Designing an antibody Fv against a CbiX/SirB domain protein

A surface crowded with charges of both signs poses a difficult chemical problem, because a binder that covers it must compensate for the water each buried charge loses. The target here, a CbiX/SirB N-terminal domain-containing protein from Halomonadaceae, presented such a surface, largely helical, with arginine and lysine beside acidic residues and small nonpolar patches. No experiment stands behind the structures or outcomes below; all are computed predictions.

Target sequence: MSYNLILLAHGSSDPAWRAPFERFHEALAARMQTPLKLAYMELSEPSLESSVAELAAAGIRRAEILPLFFAAGRHLRKDVPAQVEALRANHPDIELMLLPPVGEHPAFIEALAAVVAEQAGEALPT

Starting Fv, heavy and light variable domains: VH: EVQLVQSGAEVKKPGESLRISCKGSGYTSTDQIIEWVRQMPGKGLEWMGDIFLDDSDTTYSPSFQGHVTISADKSISTAYLQWSSLKASDTAMYYCARLVESFLYAAAYWGQGTLVTVSS VL: DIVMTQTPLSLPVTPGEPASISCKSSQSLYKSIIGRYLPTWYLQKPGQSPQLLIYWASNRASGVPDRFSGSGSGTDFTLKISRVEAEDVGVYYCQNVRTDTYTFGQGTKLEIK

The two are predicted to dock like this:
Amino acid sequence: MSYNLILLAHGSSDPAWRAPFERFHEALAARMQTPLKLAYMELSEPSLESSVAELAAAGIRRAEILPLFFAAGRHLRKDVPAQVEALRANHPDIELMLLPPVGEHPAFIEALAAVVAEQAGEALPT
Amino acid sequence: EVQLVQSGAEVKKPGESLRISCKGSGYTSTDQIIEWVRQMPGKGLEWMGDIFLDDSDTTYSPSFQGHVTISADKSISTAYLQWSSLKASDTAMYYCARLVESFLYAAAYWGQGTLVTVSS
Amino acid sequence: DIVMTQTPLSLPVTPGEPASISCKSSQSLYKSIIGRYLPTWYLQKPGQSPQLLIYWASNRASGVPDRFSGSGSGTDFTLKISRVEAEDVGVYYCQNVRTDTYTFGQGTKLEIK
Repeated sequence: MSYNLILLAHGSSDPAWRAPFERFHEALAARMQTPLKLAYMELSEPSLESSVAELAAAGIRRAEILPLFFAAGRHLRKDVPAQVEALRANHPDIELMLLPPVGEHPAFIEALAAVVAEQAGEALPT
Repeated sequence: EVQLVQSGAEVKKPGESLRISCKGSGYTSTDQIIEWVRQMPGKGLEWMGDIFLDDSDTTYSPSFQGHVTISADKSISTAYLQWSSLKASDTAMYYCARLVESFLYAAAYWGQGTLVTVSS
Repeated sequence: DIVMTQTPLSLPVTPGEPASISCKSSQSLYKSIIGRYLPTWYLQKPGQSPQLLIYWASNRASGVPDRFSGSGSGTDFTLKISRVEAEDVGVYYCQNVRTDTYTFGQGTKLEIK
């Protein structure tokens, strides 16, 4: 019944890394009715594991994980799927789905085209 | 169901080139990882490397780096293993296998093997 | 690269008796992003392709009889067969899957004596 979307960012040992993603999460949450969480795959808090644990404890039954990456590298294509499988085993009461990275989505390409067109002084095709 | 079908046995001479294939079927995902494993006669399994079929991102074992080429054609769900110049020491059985994330990338599906014999 | 060392290399067993195979890795197989130890065990029966037995150190693959069990942590892992049957003959391999190079152990040949 309940649903949540987890925005998954790459972590860093640099604590300043989080600030841009936190602003991004806040801006998205202000525009969306969908409940949104921000989590990091490693090195930063909140972790994906702690975020899933919180949702499961809150009785959320379904969560989708949207990686905030331009493209899938080896980490996203091996480690994150395996991490999600381990989380499924640990939290059997919540359905987890790993989505493709946002950079592969057609809507993301359209948004990027709009940015490029604005910089170049070019009108977007209709 | 998921199947990996390898190309047939090969008999070659030293110095010749060769490409063997591993064709997958029964997949619902385009994000597939195929690995290659060598087994020399009477010896154990040796991991050679892997490849992501969709973009050909490849990792080699240091022992095989520069000695073989792993490649793919995603349009036909096929991975390849190739040599530019075979040696007698390349005589072995070669397996392909598919890594599955639900088993933490254990190889749950194996091809039947391709026997490559290199002799004068 | 992680070196995987199996002992024994040859294991003659009387049917009905237990068997135990040790696998030691040169580094810990714990992968923190996943929260698991990542050795994998395979059986290659005579004339066949390898088949998956155990993943995540201790989880049996589908269709694997419950007489097979895996255990261990850190660098030390064990495959046990509680009661060997004739169909269990073959070579058992452990494999590192924690790192990007998925090295095998040397294999342990289980034979009926």

Numbering is sequential along each chain and follows no antibody scheme. Binder residues are labelled heavy or light. In the starting model, aspartates of heavy CDR-H2 faced target Arg74, Arg77 and Lys78, while light CDR-L1 lay across target Asp79, Ala82 and Gln83. Each trial was built on and compared with the best design so far, called the reference.

Trial 1. The substitutions were heavy p.Ser102Asn + light p.Ile34Val. The serine, in CDR-H3, had no steady target contact, and the isoleucine, in CDR-L1, rested against target Ala82. The prediction marked the variant as probably a better binder, and it became the reference. Heavy Asn102 grazed target Arg77 and Lys78, while light Val34 kept the Ala82 contact with one carbon fewer. These small differences did not clearly explain the gain.

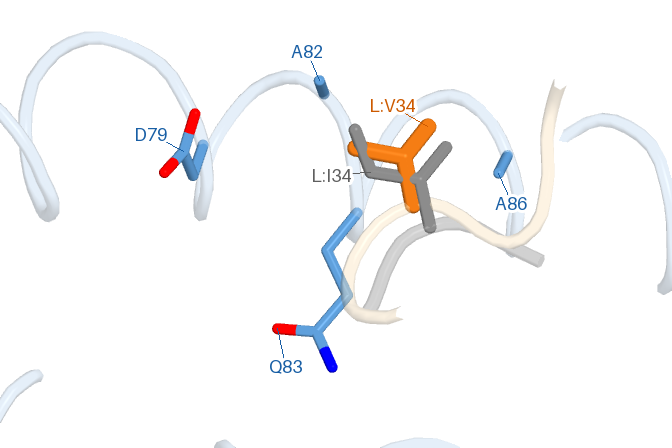
Light p.Ile34Val near target Asp79, Ala82, Gln83 and Ala86, with the old side chain gray, the new one orange and target residues blue. The close-ups each come from a single predicted structure, whose polar contacts are dashed; the discussion ignores those that don't recur across predictions.

Trial 2. Heavy p.Asp54Glu + light p.Lys31Asn altered residues that formed salt bridges with target Arg77 and Asp79, respectively. Predicted binding by the variant trailed that of the reference, and it was discarded. The longer heavy Glu54 only brushed Arg77, and light Asn31 offered Asp79 a neutral hydrogen bond. The light chain gained contacts with target Glu42 but lost others with Glu85, Ala86 and Asn90. Weaker charge pairing was a plausible cause, though the cost could not be divided between the substitutions.

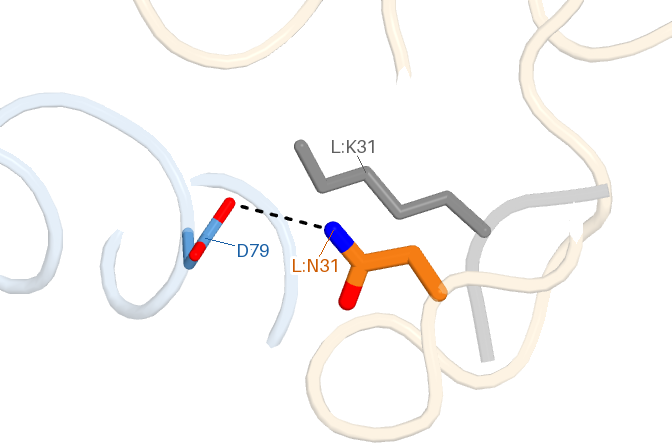
Light p.Lys31Asn beside target Asp79.

Trial 3. In heavy p.Asp31Asn + light p.Ile33Val, the original CDR-H1 aspartate had an ion pair with target Arg77, and the CDR-L1 isoleucine lay against target Met41, Asp79 and Gln83. The pair left predicted affinity about unchanged, so the reference stayed. Heavy Asn31 hydrogen-bonded to Arg77, and light Val33 kept the same packing partners, with a backbone hydrogen bond to Gln83. Both replacements apparently preserved enough of the original chemistry.

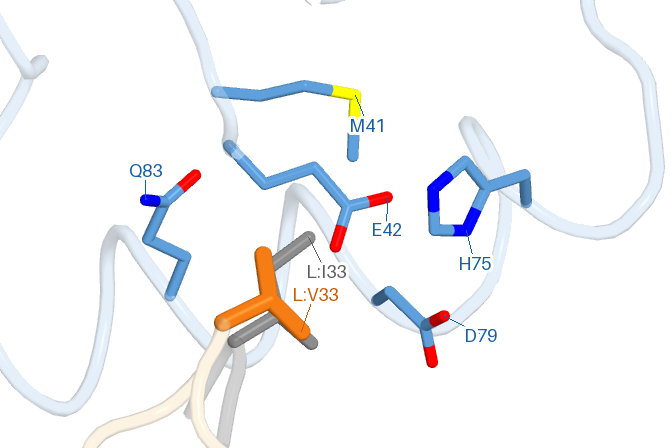
Light p.Ile33Val among target Met41, Glu42, His75, Asp79 and Gln83.

Trial 4. Next came heavy p.Asp50Glu + p.Tyr105Arg. The aspartate bridged target Arg74 and Lys78, while the tyrosine packed against target Lys78 and Ala82 and hydrogen-bonded to Asp79. The variant was predicted to be a far worse binder and was rejected. It could not be placed reliably on the target, so its contacts were unknown. A longer acid may have fitted poorly between the basic residues, or the new arginine may have been repelled by Lys78.

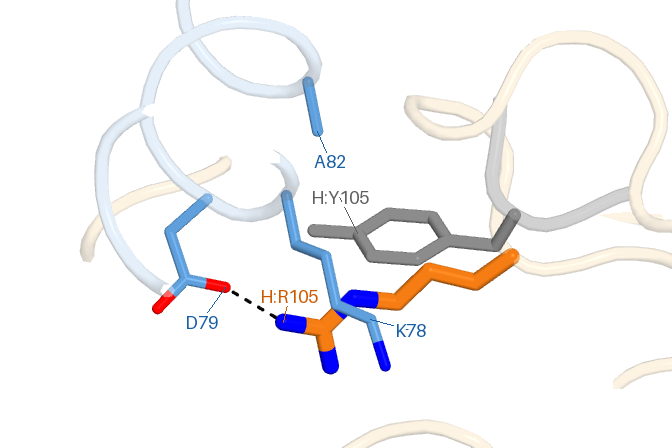
Heavy p.Tyr105Arg with target Lys78, Asp79 and Ala82.

Trial 5. Light p.Trp56Glu + p.Asp100Tyr replaced a CDR-L2 tryptophan lying on target Ala82, Glu85 and Ala86, and a CDR-L3 aspartate at the fringe of target Arg74. Computed binding fell far short of that of the reference, which was retained. Again, no dependable binding arrangement emerged. Exchanging a broad aromatic ring for a carboxylate near Glu85 could have sacrificed packing and added repulsion, although the bulky tyrosine might also have interfered.

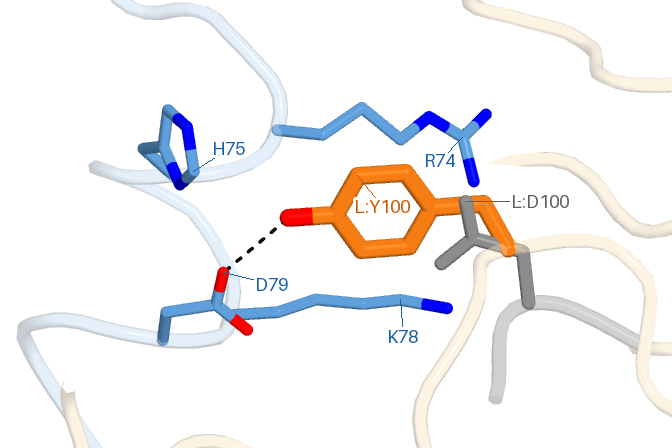
Light p.Asp100Tyr with target Arg74, His75, Lys78 and Asp79.

Trial 6. This variant combined heavy p.Leu104Arg with light p.Lys31Ser + p.Gly35Lys. The leucine scarcely reached target Glu85, the lysine paired with target Asp79, and the glycine had no stable partner. Together the substitutions raised predicted affinity, and all were carried forward. Heavy Arg104 packed against target Pro81 and Ala82. Light Ser31 gave up the Asp79 contact, but light Lys35 formed a salt bridge with target Glu49 and a hydrogen bond to the backbone of Met41. Light Ser32 and Ile33 also engaged target Glu42, while light Arg36 lost its contacts with target Ala86 and Asn90. The new interactions seemingly outweighed the losses, showing that the light Lys31 salt bridge was dispensable in this setting.

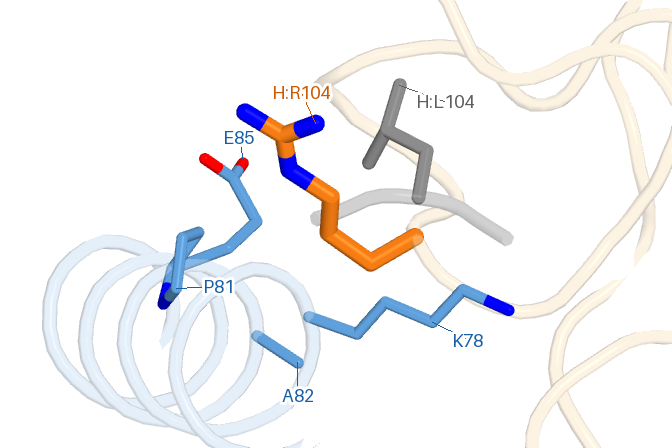
Heavy p.Leu104Arg near target Lys78, Pro81, Ala82 and Glu85.

Trial 7. Heavy p.Arg104Lys + light p.Ile33Thr changed the arginine on target Pro81 and Ala82, and the isoleucine nestled among target Met41, Glu42, Asp79 and Gln83. The model indicated a much poorer binder, and neither substitution was kept. Heavy Lys104 made only glancing contact with target Lys78, and light Trp56 lost its packing with target Glu85. Light Thr33 retained most of its neighbours and hydrogen-bonded to Glu42. Since the similarly sized valine had been tolerated there, burying a hydroxyl may have been costly, as may the lost packing at heavy position 104.

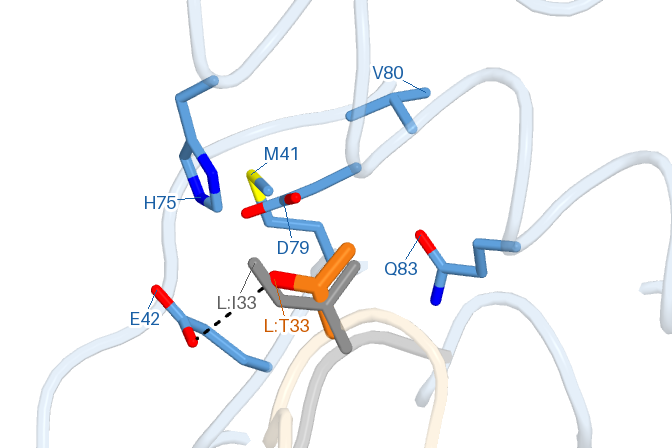
Light p.Ile33Thr among target Met41, Glu42, His75, Asp79, Val80 and Gln83.

Trial 8. Heavy p.Leu99Val + p.Tyr105Gly shrank two CDR-H3 residues. The leucine just reached target Lys78, whereas the tyrosine lay against target Lys78 and Ala82 and hydrogen-bonded to Asp79. Predicted binding by this variant surpassed that of the reference, which it replaced. Neither new residue held a steady target contact. However, heavy Asp57 gained packing and a backbone hydrogen bond with target Arg74, and heavy Asn102 settled against target Pro81. Heavy Arg104 now lay along Lys78 and formed a salt bridge with Asp79. Removing bulk, perhaps aided by the flexibility of glycine, may have let neighbouring residues fit better.

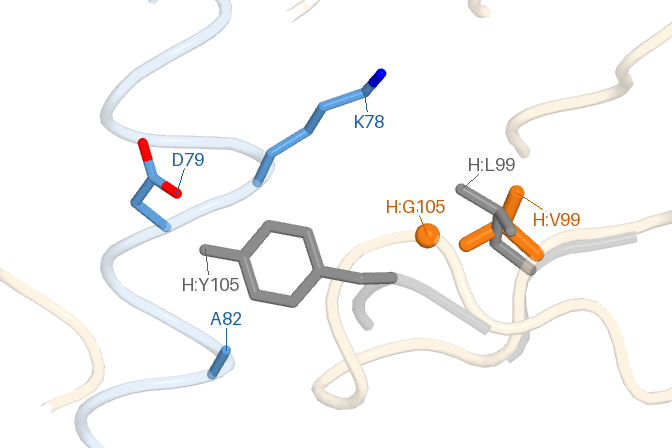
Heavy p.Leu99Val + p.Tyr105Gly with target Lys78, Asp79 and Ala82.

Trial 9. Heavy p.Asp50Leu + p.Arg104Lys replaced the acid bridging target Arg74 and Lys78, and the arginine that touched Lys78 and paired with target Asp79. Predicted affinity dropped sharply, and the reference stood. Heavy Lys104 preserved both of the arginine's interactions, but heavy Leu50 found no lasting partner. Heavy Ile33 also lost its contact with Lys78, and heavy Phe52 and Asp57 each lost an interaction with Arg74. Removing the countercharge for these basic residues was the likelier cause, although lysine at heavy position 104 had now appeared in two poor variants.

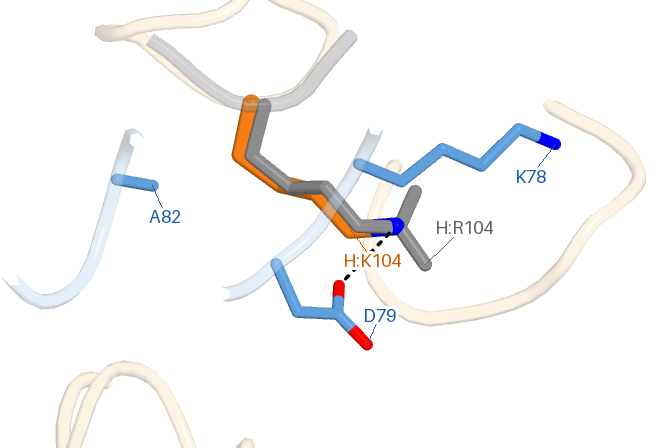
Heavy p.Arg104Lys near target Lys78, Asp79 and Ala82.

Trial 10. The substitutions were heavy p.Asp57Glu + p.Phe103Leu + p.Arg104Met. The aspartate held target Arg74, the phenylalanine rested on target Glu85, and the arginine engaged target Lys78 and Asp79. The prediction suggested a neutral change, and the reference was kept. Heavy Glu57 switched its salt bridge to target Arg77, heavy Leu103 stayed on Glu85, and heavy Met104 packed against target Lys78, Asp79 and Ala82. Light Arg36 lost a hydrogen bond to target Asn90. The result suggested that good packing by a long side chain could stand in for charge at heavy position 104.

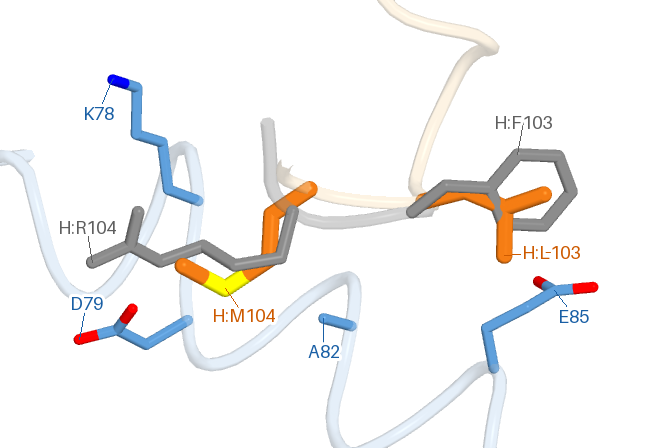
Heavy p.Phe103Leu + p.Arg104Met near target Lys78, Asp79, Ala82 and Glu85.

Trial 11. Heavy p.Asn102Trp was combined with light p.Ile33Asp + p.Trp56Phe. The asparagine touched target Pro81 and Glu85, the isoleucine sat among target Met41, Glu42, His75, Asp79 and Gln83, and the tryptophan covered target Ala82, Glu85 and Ala86. Modelled binding lagged far behind that of the reference, and the variant was dropped. Its position on the target remained uncertain. A carboxylate beside Glu42 and Asp79 would be expected to meet repulsion, but the size changes at the other positions could also have mattered.

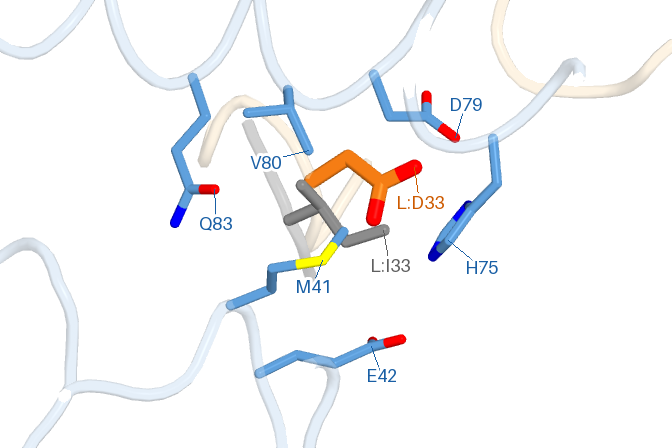
Light p.Ile33Asp, with the variant laid onto the earlier design's pose, among target Met41, Glu42, His75, Asp79, Val80 and Gln83.

Trial 12. Heavy p.Asp55His + p.Arg104Ala replaced an aspartate paired with target Arg77 and the arginine contacting target Lys78 and Asp79. These substitutions greatly lowered predicted affinity and were not retained. Heavy His55 packed against and hydrogen-bonded to Arg77, without a salt bridge, while heavy Ala104 hardly reached the helix. The light chain gained some packing, but contacts from heavy Asp57 to target Arg74 and from light Arg36 to target Asn90 were lost. Unlike methionine, alanine probably lacked the length to make up for arginine, and losing the acid may have compounded the damage.

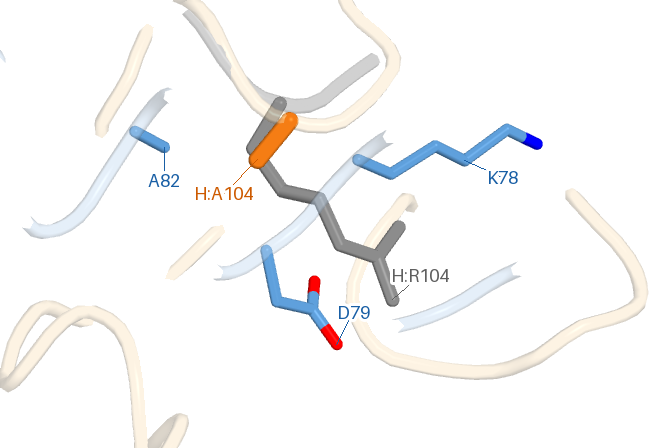
Heavy p.Arg104Ala near target Lys78, Asp79 and Ala82.

Trial 13. Heavy p.Phe52Trp + light p.Ser32Arg enlarged a ring lying against target Arg74, Arg77 and Lys78, and a serine hydrogen-bonded to target Glu42. The variant was computed to be a far weaker binder, leaving the reference in place. No trustworthy model of the complex resulted. Although tryptophan can stack with cations and arginine can pair with glutamate, either may have been too large for its position.

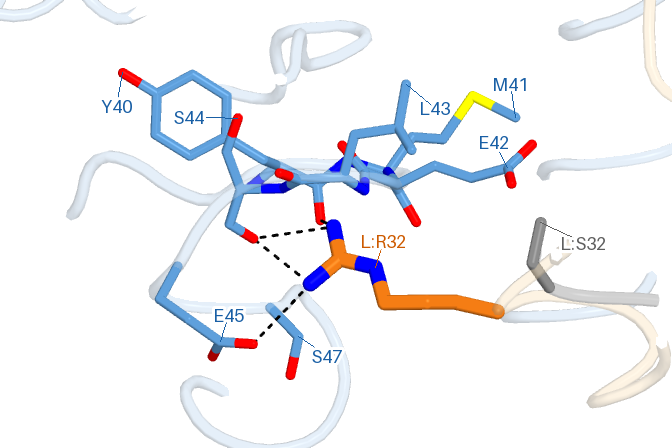
Light p.Ser32Arg with target Tyr40, Met41, Glu42, Leu43, Ser44, Glu45 and Ser47.

Trial 14. Heavy p.Asp31Ile + light p.Lys35Gly removed the aspartate paired with target Arg77, and the lysine that engaged target Glu49 and the Met41 backbone. Predicted binding was weaker than that of the reference, and the variant was set aside. Neither replacement contacted the target steadily, and heavy Asp57 lost its packing against target Arg74. Asparagine at heavy position 31 had kept a hydrogen bond, which an isoleucine side chain cannot make. The loss of polar contacts at both positions probably accounted for the decline.

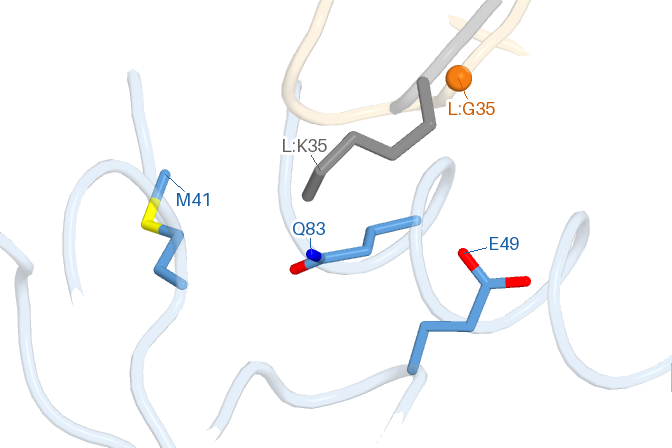
Light p.Lys35Gly near target Met41, Glu49 and Gln83.

The best design overall was that of trial 8, which had a confidently modelled interface and was predicted to bind far better than the start. It carried heavy p.Leu99Val + p.Ser102Asn + p.Leu104Arg + p.Tyr105Gly and light p.Lys31Ser + p.Ile34Val + p.Gly35Lys.

Final sequences: VH: EVQLVQSGAEVKKPGESLRISCKGSGYTSTDQIIEWVRQMPGKGLEWMGDIFLDDSDTTYSPSFQGHVTISADKSISTAYLQWSSLKASDTAMYYCARVVENFRGAAAYWGQGTLVTVSS VL: DIVMTQTPLSLPVTPGEPASISCKSSQSLYSSIVKRYLPTWYLQKPGQSPQLLIYWASNRASGVPDRFSGSGSGTDFTLKISRVEAEDVGVYYCQNVRTDTYTFGQGTKLEIK

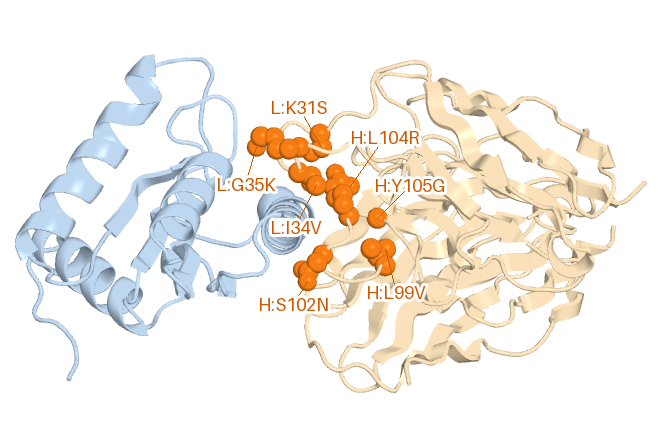
The whole final complex, with the target pale blue, the binder pale orange and side chains that differ from the start as orange spheres.

Because substitutions were always made in groups, preferences at single positions remain inferences. For target Arg74, Arg77 and Lys78, the predictions favored aspartates at heavy positions 50, 54 and 55 around heavy Phe52, with either acid tolerated at heavy 57 and aspartate or asparagine at heavy 31. Beside target Lys78 and Asp79, they favored arginine or methionine at heavy 104, together with small residues at heavy 99 and 105. On the light chain, they favored Ser32 and Lys35 toward target Glu42 and Glu49, isoleucine or valine at position 33, Val34 on target Ala82, and Trp56 over target Ala82, Glu85 and Ala86. The changes to avoid, on these predictions, were lengthening or removing the acids at heavy 50, 54 and 55, placing lysine or alanine at heavy 104, making light 33 polar, replacing light Trp56, and adding bulk at heavy 52 or light 32.